# Designing a nanobody against a DUF1508 domain-containing protein

The target is a DUF1508 domain-containing protein from Alphaproteobacteria.

Target sequence: MKHRDIEYTLVQGVGRHIWKWSVVLDGSPSATGQTMTKAEAVSEAERAIDRALALKKIRLVSPKAEGSGKGTS

Starting nanobody, numbered sequentially: QVQLQESGGGLVQTGGSLRLSCKASGRTGGIHKEAWSRQAPGKQREFVASINLINGKTYYSGSVKGRFTVSRDNAKETVYLQMNDLKPEDSAVYYCAALTGSVLNLFSADSVYWGRGTQVTVSS

This is the structural model for those sequences.
Amino acid sequence: MKHRDIEYTLVQGVGRHIWKWSVVLDGSPSATGQTMTKAEAVSEAERAIDRALALKKIRLVSPKAEGSGKGTS
Amino acid sequence: QVQLQESGGGLVQTGGSLRLSCKASGRTGGIHKEAWSRQAPGKQREFVASINLINGKTYYSGSVKGRFTVSRDNAKETVYLQMNDLKPEDSAVYYCAALTGSVLNLFSADSVYWGRGTQVTVSS
Repeated sequence: MKHRDIEYTLVQGVGRHIWKWSVVLDGSPSATGQTMTKAEAVSEAERAIDRALALKKIRLVSPKAEGSGKGTS
Repeated sequence: QVQLQESGGGLVQTGGSLRLSCKASGRTGGIHKEAWSRQAPGKQREFVASINLINGKTYYSGSVKGRFTVSRDNAKETVYLQMNDLKPEDSAVYYCAALTGSVLNLFSADSVYWGRGTQVTVSS
């Protein structure tokens, strides 16, 4: 499933009482959760994606510059 | 080993209000979400509301949104369901549930604890 071009996974848990969701960012899981319904899981996953994208946008403003020619013994 | 104790059920008139409580005891440190479900006679249990205990976010079924409010008192380890503008179709046994455990493996067994339920009856 996708929200704002970000993939997320939903599965109904063993025993069918809960739903599990997982959001993958940058090739690895970045957020997960459990809910009582599929609809709640979708809502939580979408909120997690929105939060992650907002944090990523803030971090793009100040990457640490890498020094060239480092050397230390 | 989580025990859930529901209270606050009873008989109330249409349009009235009722507040349910769910007190958790036992190994409660692993609870990350609590939820309310309900079951009317001859119907399947249905979701009502939940609260995420980590971030405080709440979620409601469409049938109760705007009328019911779920909240938590962290000091008392108690979750509440405030039910306003009650209707006869809200009559049911209300169950509290606590979700524990990790979701690291999507196929692992679920950890859900249920209370024994409290009856809510809304008369016309």

All structures and outcomes here are computed predictions, not measurements.

## Contacts with the target's helix and Lys20

Variant 1 makes S50R, Y59H, A109I and D110I, which together are predicted to hurt binding badly. In the starting baseline, the binder's Ser50 hydrogen-bonds to target Glu40, Tyr59 rests on the same helix, and Asp110 forms a salt bridge with target Lys20, which Ala109 only grazes. Isoleucine cannot replace that charge, but the variant has no reliable pose to confirm a cause.

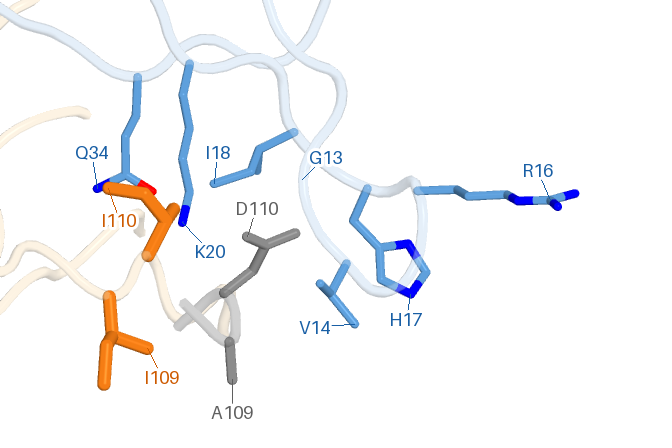
D110I and A109I overlaid on the baseline pose near target Ile18 and Lys20, with old side chains gray, new ones orange and target residues blue. Dashes in these pictures mark polar contacts in a single prediction; the description keeps to bonds found in a majority of the models.

After K33R, S102V and S111N in variant 2, the modelled interface is plausibly far less stable. The binder's Lys33 forms salt bridges with target Glu40 and Glu44, while Ser102 and Ser111 make little or no contact. Arginine preserves the charge, so the old contacts do not explain why no clear pose emerges.

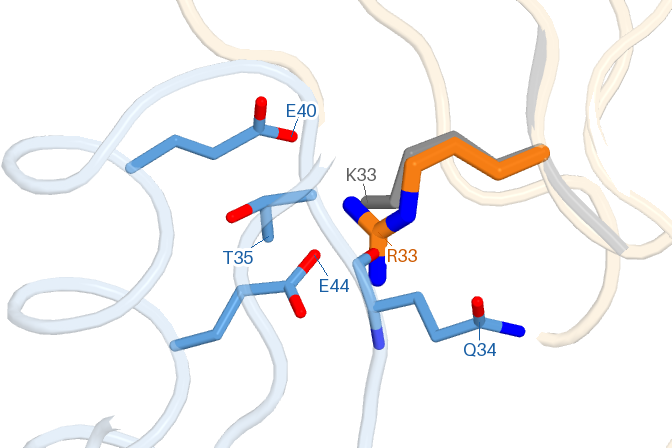
K33R overlaid on the baseline pose beside target Glu40 and Glu44.

Once variant 3 makes S50R, Y59S and L106V, the binder is expected to grip far more loosely than the baseline. Serine lacks Tyr59's broad ring, and valine may fall short of target Thr9, Lys20 and Ser22, which Leu106 covers. Arg50, shared with variant 1, may be too bulky despite a charge that suits target Glu40. The placement is too uncertain to tell.

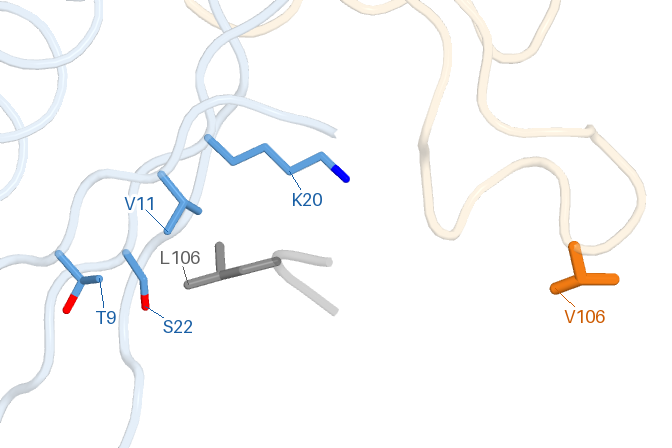
L106V overlaid on the baseline pose near target Thr9, Lys20 and Ser22.

## Around target Gln34

Variant 4 sets K33R, K57P, T100L and S111N against the baseline, and the advantage in predicted binding goes to the variant. In CDR1, Arg33 keeps both salt bridges and adds a hydrogen bond to the backbone of target Gln34. In CDR2, Pro57 packs against target Arg47, which lysine only brushed, and may relieve repulsion between the two positive charges. In CDR3, Leu100 and Asn111 gain backbone hydrogen bonds to Gln34.

Elsewhere, the binder's Asn52 gains a hydrogen bond to target Glu44, while His32 loses its packing on Gln34. No edit can take sole credit, and K33R and S111N also appeared in variant 2, so context evidently matters. All four edits enter the baseline.

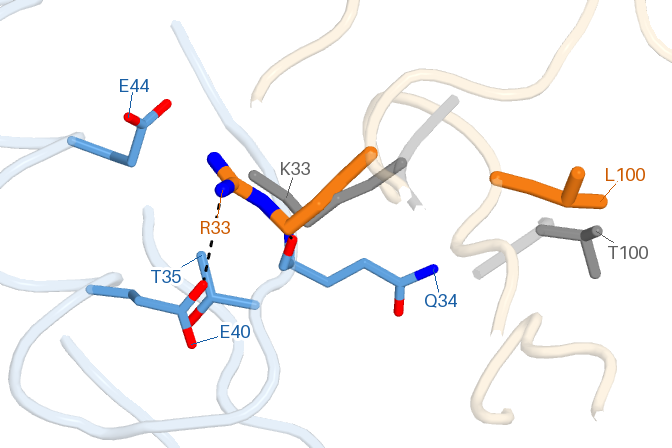
K33R and T100L beside target Gln34, Thr35, Glu40 and Glu44.

After N52Y, G101A and D110E in variant 5, predicted affinity is much lower. Tyrosine may not fit where Asn52 bonds to target Glu44, and alanine restricts the backbone at Gly101. Glutamate keeps Asp110's charge but could overshoot its partners, target Lys20 and the Gly15 backbone. Without a dependable pose, these remain guesses.

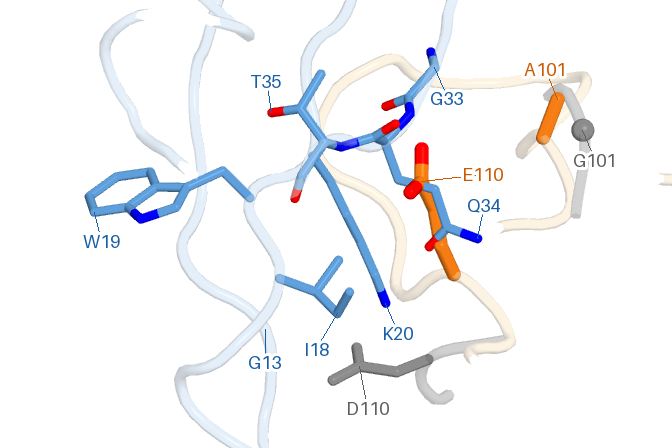
D110E and G101A overlaid on the baseline pose near target Lys20 and Gln34.

Consider variant 6, with R33S, V103R and L106D. It is predicted to weaken binding sharply, and it finds no settled position. Serine cannot make Arg33's salt bridges, and arginine adds bulk where Val103's backbone bonds to target Thr32. Aspartate also puts a charge where Leu106 covers target Thr9, Val11 and Trp21, a probable mismatch.

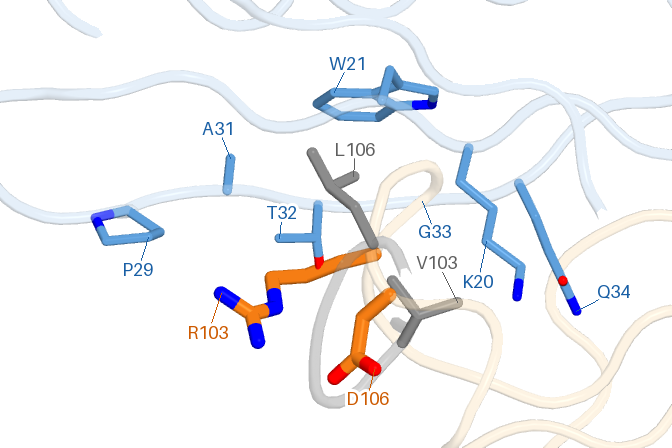
L106D and V103R overlaid on the baseline pose near target Lys20, Trp21 and Thr32.

With G101H, D110T and N111Q, variant 7 has a modelled interface that is plausibly much less stable. Threonine gives up Asp110's salt bridge to target Lys20, and the other edits enlarge two binder residues beside target Gln34. Lost charge and crowding are both possible causes, since the new contacts cannot be trusted.

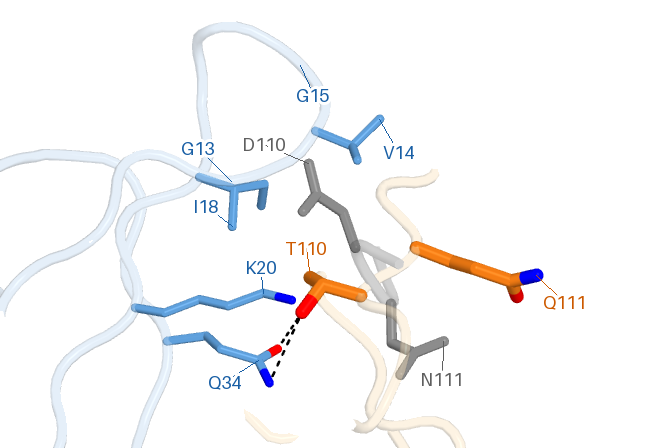
D110T and N111Q near target Ile18, Lys20 and Gln34.

Once R33S, L99I, L100P and A109D are made in variant 8, the binder should, by prediction, hold far more weakly. Arg33's salt bridges are again forfeited, and isoleucine reshapes the binder's Leu99, which nestles against target Ile18, Gln34, Thr35 and Met36. With no credible pose, the effects of Pro100 and Asp109 cannot be separated from these.

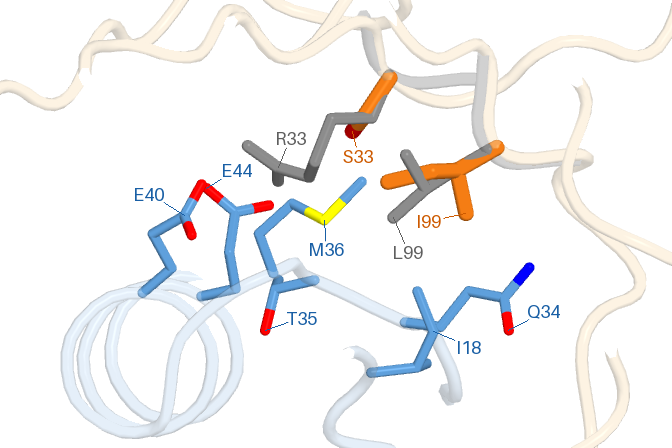
L99I and R33S overlaid on the baseline pose near target Met36, Glu40 and Glu44.

Variant 9 combines L99I, V103R and L106D, and predicted binding heavily favors the baseline. Arg33 is intact this time, yet no convincing pose appears. Disturbing the packing of both Leu99 and Leu106 may be enough, although Arg103 could also contribute.

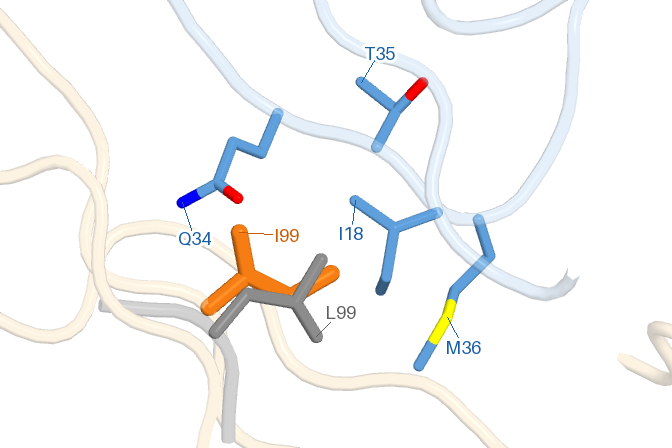
L99I beside target Ile18, Gln34, Thr35 and Met36.

After R33Y, N52H, V103Q and S108E in variant 10, computed affinity drops steeply. The binder's Arg33 and Asn52 both engage target Glu44, and their aromatic replacements may fit that acidic site poorly. Val103 and Ser108 bond through their backbones, to target Thr32 and Lys20, so their edits are harder to interpret. The pose is unresolved.

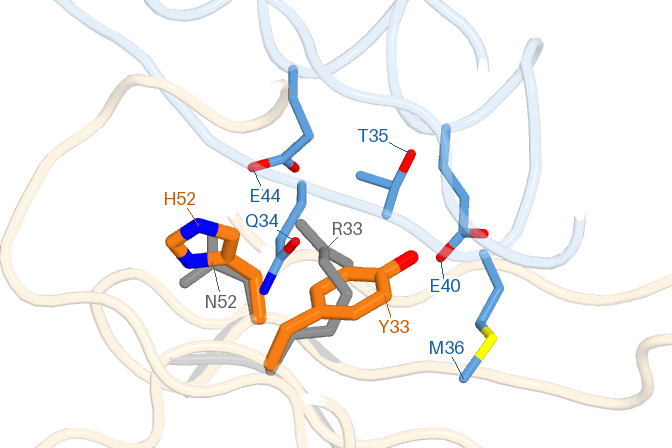
R33Y and N52H overlaid on the baseline pose near target Glu40 and Glu44.

## CDR3 and the target's strands

Take variant 11, with L100P alone. It is predicted to help binding. Pro100 keeps leucine's backbone hydrogen bond to target Gln34, and its ring may steady CDR3 in a suitable shape. The binder's Leu106 gains a backbone bond to target Lys20 but leaves Thr9 and Val11, so the contacts alone give no clear explanation. L100P joins the baseline, which suggests that variant 8 suffered from its other edits.

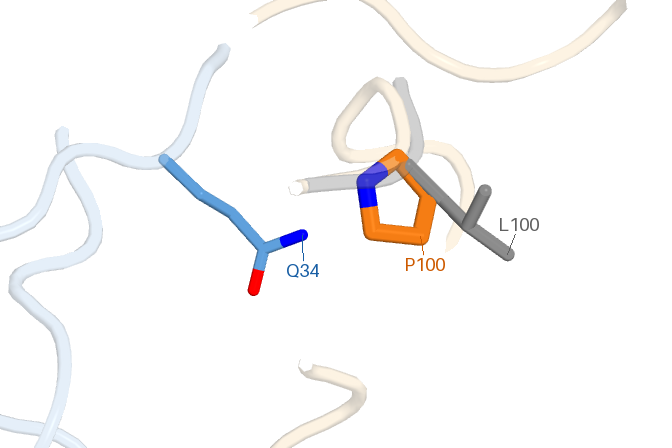
L100P beside target Gln34.

Following R33S, N55D and L106D in variant 12, the predicted interface is plausibly far less stable. Asp55 might attract target Arg51, which Asn55 just reaches. However, as in variant 6, the binder loses both Arg33's charge and Leu106's nonpolar surface, and no trustworthy pose results.

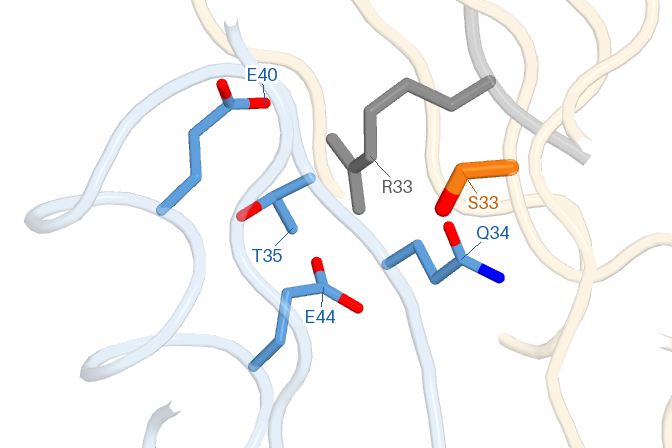
R33S near target Gln34, Glu40 and Glu44.

Once variant 13 makes S50G, A97I, G101F and D110E, a much looser grip is expected. Glycine removes the hydroxyl that bonds to target Glu40, and glutamate may misalign Asp110's bonds to the backbone of target Val14 and Gly15. Ala97 and Gly101 have no steady target contact, so enlarging them may distort the binder itself. The uncertain pose leaves this open.

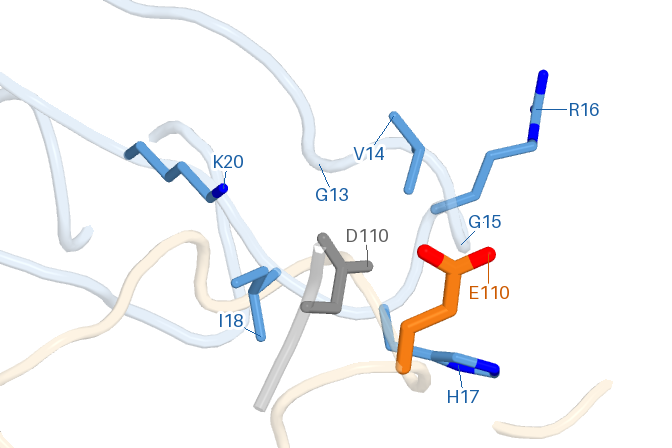
D110E overlaid on the baseline pose near target Val14, Gly15 and Lys20.

Variant 14 compares S102V with the baseline, and predicted binding is roughly a tie. Ser102 makes a backbone hydrogen bond to target Thr32 and lies against Gly33, whereas valine only skims Thr32. The binder's Val103 takes over the bond, and Leu106 and Phe107 reach target Val11, perhaps balancing the loss. The edit is not kept.

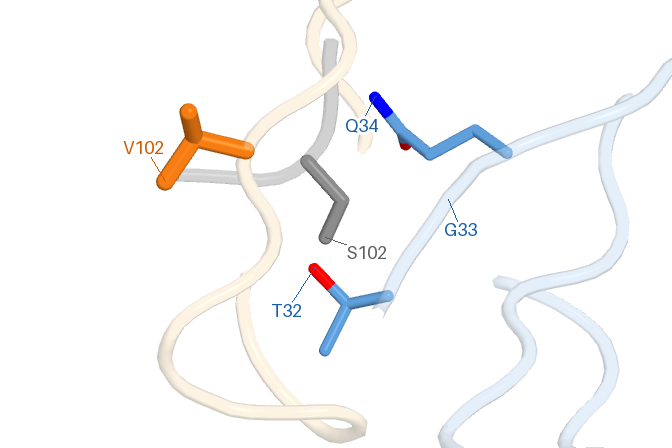
S102V beside target Thr32, Gly33 and Gln34.

After R33P, N52H, L99F and P100G in variant 15, predicted affinity is far lower. The edits remove Arg33's charge, replace Asn52 at target Glu44, enlarge Leu99 against target Met36 and trade rigid proline for flexible glycine. Any of these could explain the lack of a definite pose.

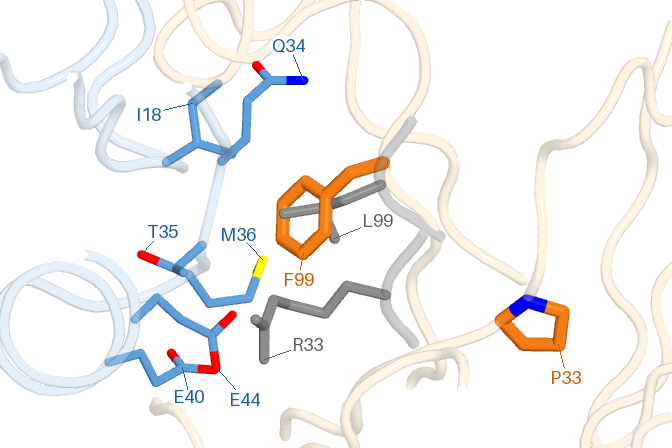
L99F and R33P overlaid on the baseline pose near target Met36, Glu40 and Glu44.

Consider variant 16, with S102V, V103G and A109D. It is predicted to strengthen binding. Val102 now keeps the backbone bond to target Thr32 and packs along Thr32, Gly33 and Gln34, while Leu106 regains target Val11. Since S102V alone was neutral, the gain appears to need one or both companions. Gly103 may let the loop settle against the strand. Asp109 complements the charge of target Lys20 but, like alanine, hardly contacts it. All three edits are kept.

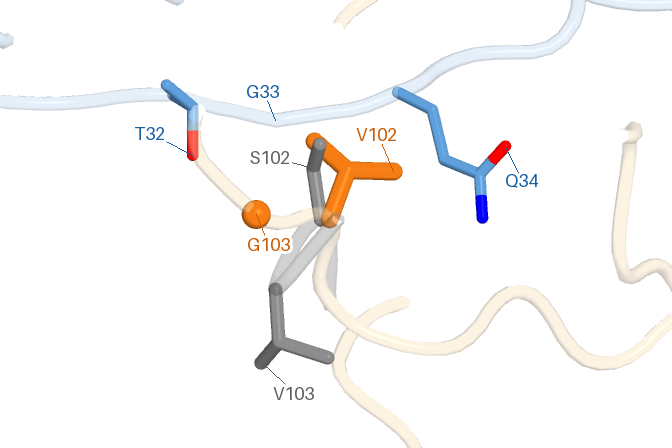
S102V and V103G beside target Thr32, Gly33 and Gln34.

## What the target favors

Variant 16 is the best design overall, carrying K33R, K57P, T100P, S102V, V103G, A109D and S111N relative to the start. Its predicted binding is far better, although the modelled interface is only moderately certain.

Final sequence: QVQLQESGGGLVQTGGSLRLSCKASGRTGGIHREAWSRQAPGKQREFVASINLINGPTYYSGSVKGRFTVSRDNAKETVYLQMNDLKPEDSAVYYCAALPGVGLNLFSDDNVYWGRGTQVTVSS

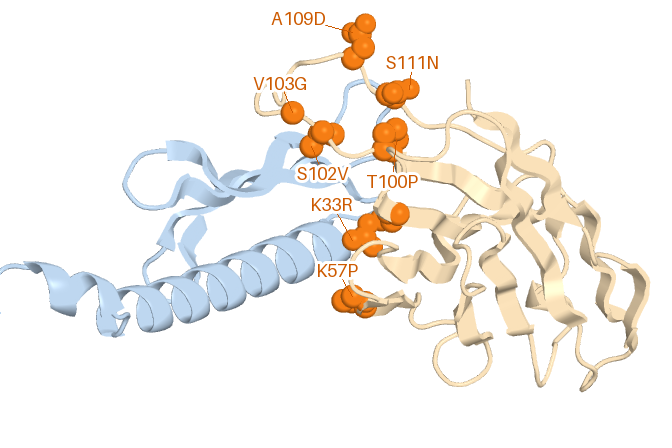
The final complex, with the target pale blue, the binder pale orange and changed side chains as orange spheres.

At the target's helix, the predictions favor a long positive side chain at binder position 33, facing Glu40 and Glu44. Small polar Ser50 and Asn52 bond to those glutamates, with Tyr59 lying alongside and Pro57 against target Arg47.

Along the target's strands, they favor backbone hydrogen bonds and snug nonpolar packing. The binder's Pro100 bonds to Gln34, and Val102, followed by glycine, covers Thr32 to Gln34. Leu99, Phe47 and Trp114 gather around target Met36, while Leu106 covers the patch around Val11 and Trp21. Position 110 appears to need a short acid, reaching both target Lys20 and the nearby loop backbone.

The predictions discourage removing the charge at binder positions 33 or 110, putting a charge at 106, reshaping Leu99 and enlarging residues 50, 52 or 101. These warnings all come from combined edits, so they mark risks without establishing individual causes.